A threonine at the start of a short helix, with a serine and a valine on either side and a hydrophobic strand nearby, marks this site on a phage head-tail joining protein from Pseudovibrio. The binder is a nanobody, numbered sequentially along its chain. Every structure and outcome here comes from a structure prediction model, and nothing has been measured experimentally.

Target: MRAGWLRNKVQVEREMQTPDGAGGVSVEWQIIAAIRGELRMSKGKEVVSSGQIEASAMGTVSLRYSTVTASITEADRVVVDGIPMNIRSVRDPEGRKRRIELIVERGVAQ

Starting nanobody: EVQLVESGGGLVQAGGSLRLSCVASGILIRDSDIAWYRQPPGNERDWVATIDPDGTYYADSVKGRFTVSRDNAKNTLYLQMNSLEPEDTATYYCWDIKRNIWGQGTLVTVSS

Computed backbone of the complex, before any changes:
Amino acid sequence: MRAGWLRNKVQVEREMQTPDGAGGVSVEWQIIAAIRGELRMSKGKEVVSSGQIEASAMGTVSLRYSTVTASITEADRVVVDGIPMNIRSVRDPEGRKRRIELIVERGVAQ
Amino acid sequence: EVQLVESGGGLVQAGGSLRLSCVASGILIRDSDIAWYRQPPGNERDWVATIDPDGTYYADSVKGRFTVSRDNAKNTLYLQMNSLEPEDTATYYCWDIKRNIWGQGTLVTVSS
């Protein structure tokens, strides 16, 4: 692992209602913060038996703990260096409030 | 009830500076995750910055020019905007992320 992998741009987005100016609301992805983090992809070395390689891949995103990053749930999503990813689980390793780990999937079917 | 009220907008020449305020009631700014957003005329809202109790985060387009700060005694969030450009013209909003509460906005116009 190279030190450059510790400097990924991670944009955290939350689906929220926003006033539309006409008395209603729209549901939109809103950026809550852009943060430096570390993405580690586990490469999909397993070929799908149908002969088609899926572009979807799993990974882990590590972010510094803060009240914003601690608020992230599986309903949120991230964009890492411009690549949208779904959040499959959220962890605070050992409850130590040092980092938030996201298990992410590079989505093609979301 | 929770309210956020922005103020401090106005007309300013390019290269100038302006400080916006977001006064909160019903919550404590010191304990809140608050974002600044802006909506240029005829365009979608853009994220500008976020502050939480642990730090601040900025969009690349404003980094180095804009600074978020707070005065906990006045329960007020500030956006100091320096080196303003015409592209910074927008209505600026503060947003309580957790509660999904927006202020009414304050207009900033940057003339060339």

That threonine is the target's T67, approached by the nanobody's CDR1 and CDR2. The framework and CDR3 lie along target I31 to A34, and CDR3 also reaches M16. Each variant is built on the incumbent, the best design so far, and compared with it. Swapped residues always belong to the binder.

The first variant is T50S + I97V. T50 in CDR2 hydrogen-bonds to the backbone of target I32, while I97 in CDR3 packs against the same residue. Predicted binding is far weaker, and no reliable pose emerges. Each swap removes just a methyl group, which suggests that the fit around I32 is exacting.

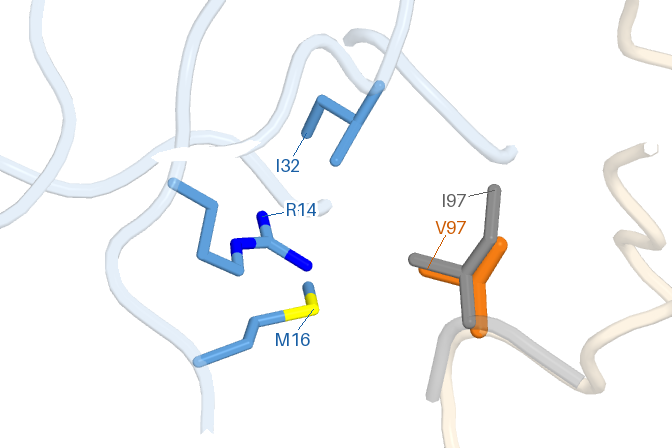
I97V near target R14, M16 and I32, with the old side chain gray, the new one orange and target residues blue. The close-ups each come from a single predicted structure, whose polar contacts are dashed; a bond that most other predictions lack is treated as absent in the text.

In D54L + R99L, the CDR2 aspartate touches target S66 and hydrogen-bonds to the T67 backbone; the CDR3 arginine has no lasting contact. The modelled interface improves, and both swaps are kept. L54 trades the hydrogen bond for packing on target Y65 and S66, while L99 stays clear. Leucine against an aromatic residue is a plausible gain, though an indirect effect of R99L cannot be excluded.

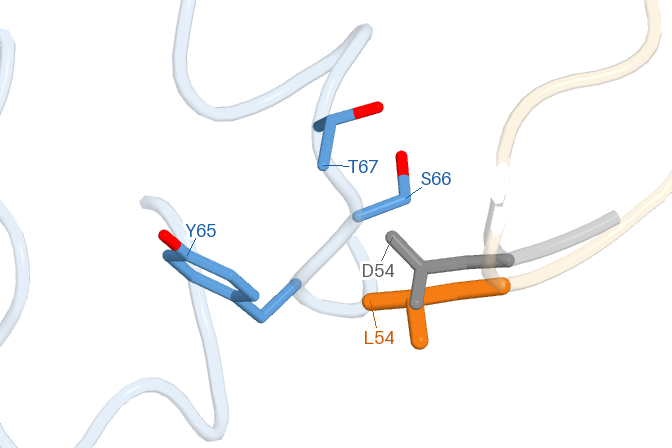
D54L with target Y65, S66 and T67.

P53L + G55D changes a CDR2 proline resting on target T67 and a glycine with no persistent partner. The pair is expected to help, and this becomes the incumbent. L53 still packs on T67 and adds a hydrogen bond through its backbone, which has the NH that proline lacks. D55 forms a salt bridge with target R64. Either could account for the gain.

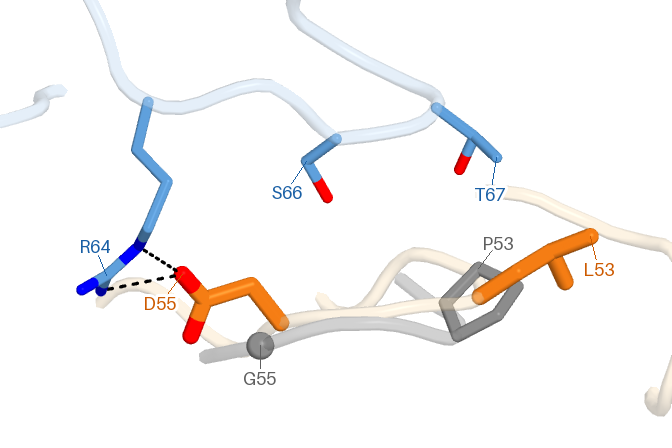
P53L and G55D with target R64, S66 and T67.

D33S + L53V alters that leucine along with CDR1's D33, which hydrogen-bonds to target T67 and touches V68. The modelled interface deteriorates sharply. Both new residues only graze the target, and binder D52 loses a hydrogen bond to T67. The shorter side chains probably lack the reach to hold the helix.

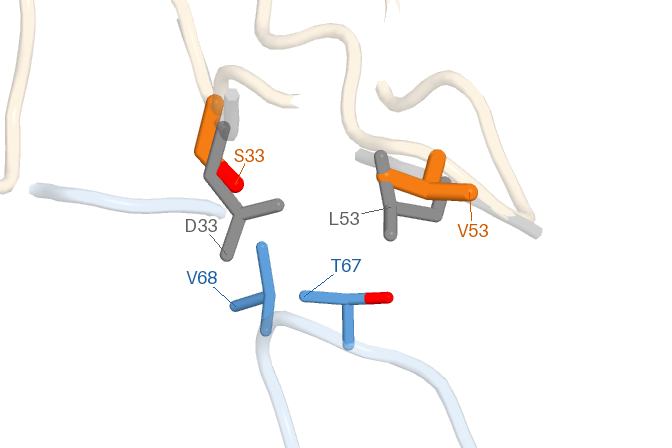
D33S and L53V beside target T67 and V68.

D52N + D55G involves the CDR2 aspartate that hydrogen-bonds to target S66, T67 and the backbone of T67 and V68, plus the partner of R64. Predicted binding falls steeply, with no trustworthy pose. A carboxylate suits the free backbone NH groups at the start of a helix, so asparagine may be a poor substitute, although the charge at 55 disappears too.

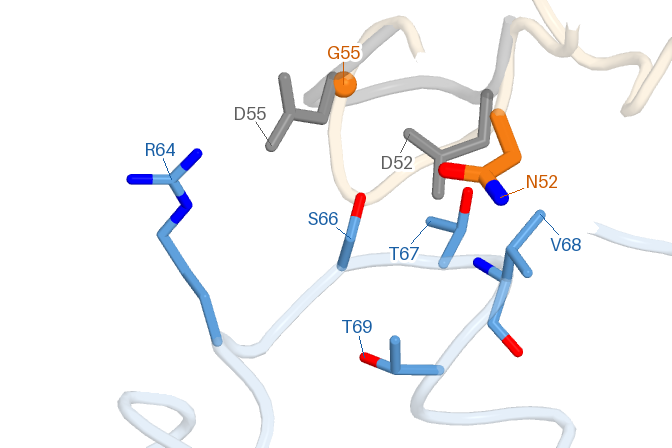
D52N and D55G laid onto the incumbent's pose, with target R64 and S66 to T69.

D55G + N100E pairs the same glycine swap, at the R64 salt bridge, with a change to CDR3's N100, which touches target M16 and hydrogen-bonds to the Q17 backbone. Predicted binding is essentially unchanged, so the incumbent stays. G55 and E100 merely brush target S66 and R14. Binder Y37 gains packing on M16 and Q30, while D33, W95 and I97 lose some. The salt bridge looks dispensable, pointing to D52N as the likelier cause of the previous drop.

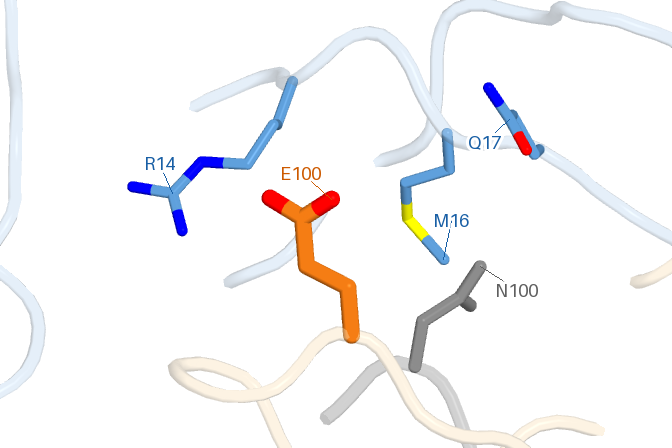
N100E with target R14, M16 and Q17.

With D33E + D55S, the starting contacts are D33's with target T67 and V68 and D55's with R64. The modelled interface is about as good as before, and neither swap is adopted. E33 preserves both interactions, presumably because it retains the carboxylate. S55 hydrogen-bonds to target S66, perhaps offsetting the lost bridge.

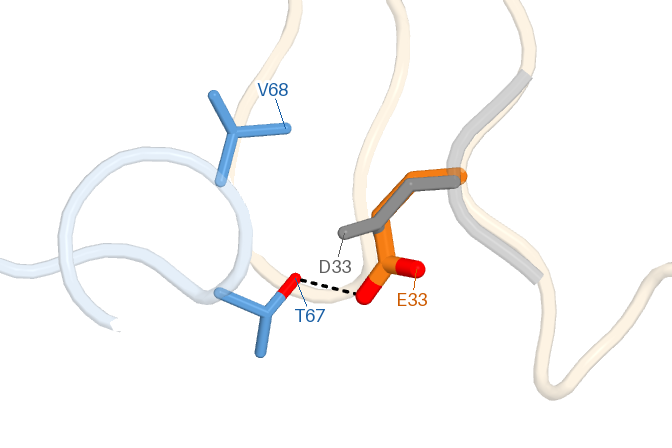
D33E against target T67 and V68.

L54T + Y57V replaces the leucine on target Y65 and S66 and a CDR2 tyrosine that lies on A33 and I35 while hydrogen-bonding to S66. This is expected to hurt. T54 makes only glancing contact, V57 keeps just I35, and binder D52 loses a bond to T67. The smaller side chains seem to leave CDR2 less well supported.

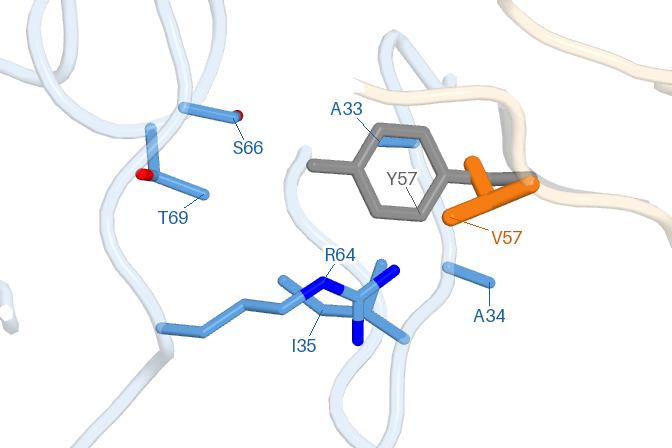
Y57V with target A33 to I35, R64, S66 and T69.

D52Q + W95L changes the aspartate bonded to target S66 through V68 and the CDR3 tryptophan covering M16, Q30 and I32. Predicted binding is much weaker, and the model cannot settle on a pose. Glutamine is longer and uncharged, and leucine offers less surface than an indole; either might be responsible.

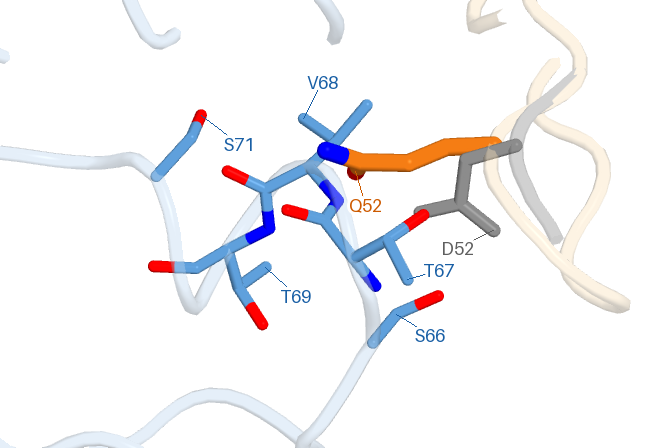
D52Q laid onto the incumbent's pose, with target S66 to T69 and S71.

In T50I + L53I, the threonine bonds to the backbone of target I32, and the leucine sits against T67. The modelled interface deteriorates badly, leaving no dependable pose. Isoleucine has no hydroxyl to offer at 50, and at 53 its branching near the backbone, shared with valine, may fit poorly.

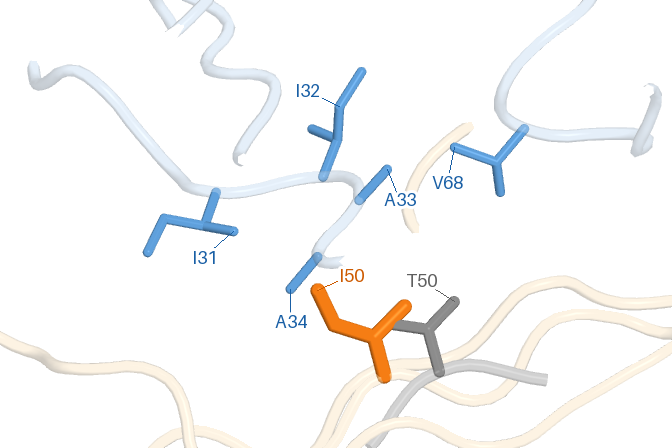
T50I with target I31 to A34 and V68.

Y57W + I97K exchanges the tyrosine spanning target A33, I35 and S66 and the isoleucine on I32. The pair is expected to hurt greatly, and the binder's placement becomes uncertain. Tryptophan adds bulk without the hydroxyl, while lysine would bring charge to a nonpolar contact; their effects cannot be separated.

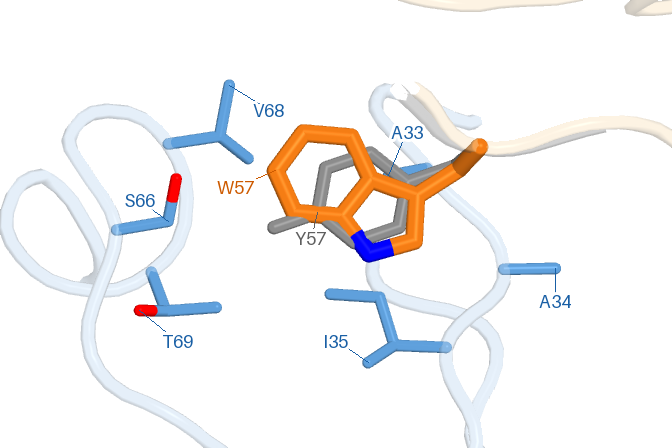
Y57W laid onto the incumbent's pose, with target A33 to I35, S66, V68 and T69.

Y57M + N100M puts methionine in place of that same tyrosine and of the asparagine touching target M16 and Q17. Predicted binding weakens markedly. M57 still covers A33 and I35 but loses the S66 hydrogen bond, M100 skims target E15, and the salt bridge from binder D60 to target K9 breaks. Since the asparagine's contacts were lost earlier without evident cost, the missing tyrosine is the stronger suspect.

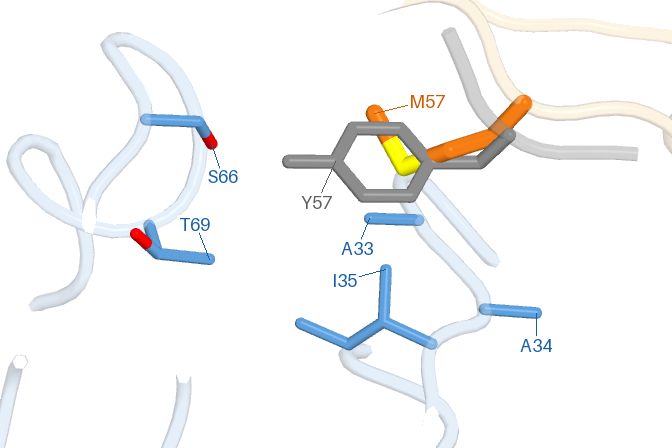
Y57M with target A33 to I35, S66 and T69.

T50W + Y57I changes the hydrogen-bond partners of the target's I32 backbone and S66. The modelled interface is far poorer, with no convincing pose. Both hydroxyls are gone, and an indole probably crowds the space that threonine fills.

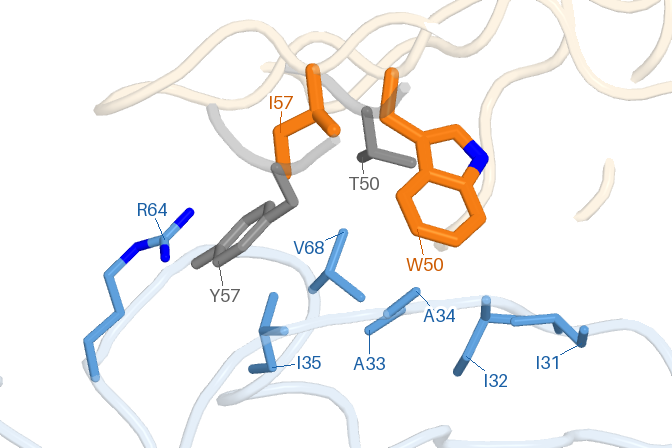
T50W and Y57I with target I31 to I35, R64 and V68.

L53N + Y57D replaces the leucine on target T67 and the tyrosine on A33, I35 and S66. A large loss of binding is predicted. N53 makes new hydrogen bonds to T67, but binder D52 loses its hold there, and D57 touches only A34. The asparagine may compete with D52, while aspartate is ill suited to covering the nonpolar strand.

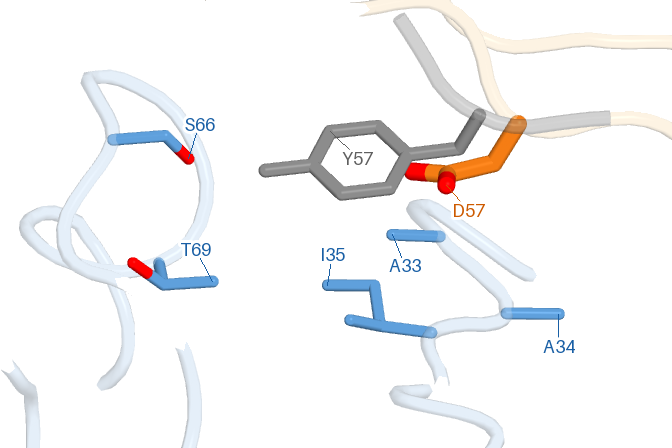
Y57D with target A33 to I35, S66 and T69.

I97M + N100Y concerns the CDR3 residues on target I32 and on M16 and Q17. Predicted binding holds roughly level, and the incumbent remains. M97 keeps I32 and also reaches V68, whereas Y100 only brushes R14. Binder Y37 again picks up M16 and Q30 as W95 leaves Q30. A sufficiently large, uncharged hydrophobic residue appears to serve at 97.

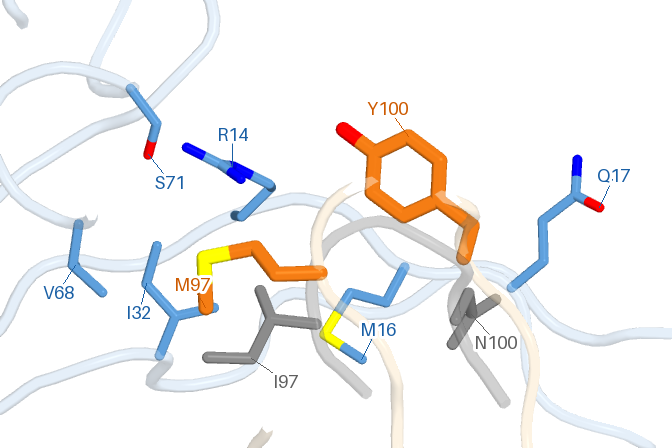
I97M and N100Y with target R14, M16, Q17, I32, V68 and S71.

D33A + Y57E swaps the aspartate on target T67 and V68 and the tyrosine reaching A33, I35 and S66. The modelled interface deteriorates severely, and no pose is credible. Alanine cannot supply the side-chain hydrogen bond, and glutamate would set a charge against nonpolar residues, so both may contribute.

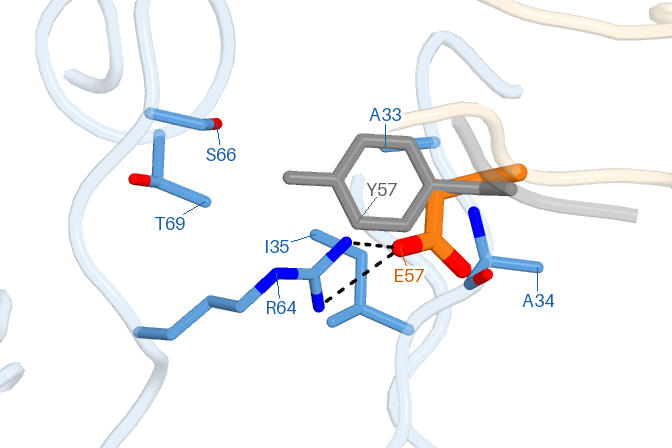
Y57E with target A33 to I35, R64, S66 and T69.

The best design overall carries P53L + D54L + G55D + R99L, and its predicted binding is far stronger than the starting nanobody's, with a confidently modelled interface.

Final nanobody: EVQLVESGGGLVQAGGSLRLSCVASGILIRDSDIAWYRQPPGNERDWVATIDLLDTYYADSVKGRFTVSRDNAKNTLYLQMNSLEPEDTATYYCWDIKLNIWGQGTLVTVSS

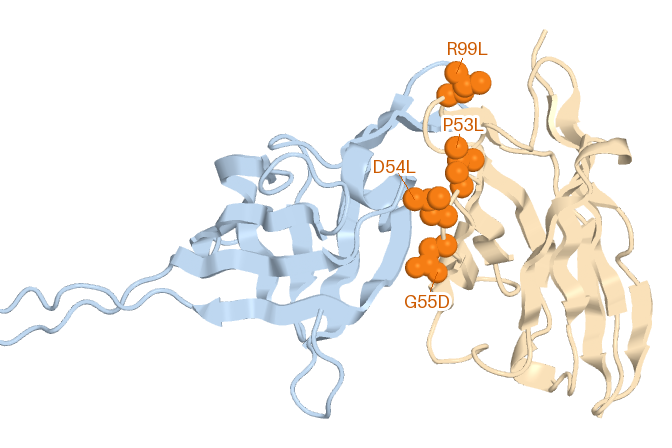
The final complex, with the target pale blue, the binder pale orange and side chains that differ from the start as orange spheres.

Because the swaps come in pairs, preferences at single positions are inferences. Around target Y65 to V68, the predictions favor aspartate at binder position 52, either acidic residue at 33, and leucines at 53 and 54. Along I32 to I35 they favor threonine at 50, isoleucine or methionine at 97, and tyrosine at 57, whose ring covers the strand while its hydroxyl reaches S66. W95 supplies broad packing, and the framework contacts of Y37, W47 and D60 are retained but never varied. Positions 55 and 100 appear tolerant. The models argue against neutralizing 33 or 52, shrinking or beta-branching the CDR2 leucines, replacing T50 or Y57, and placing charge against the hydrophobic strand.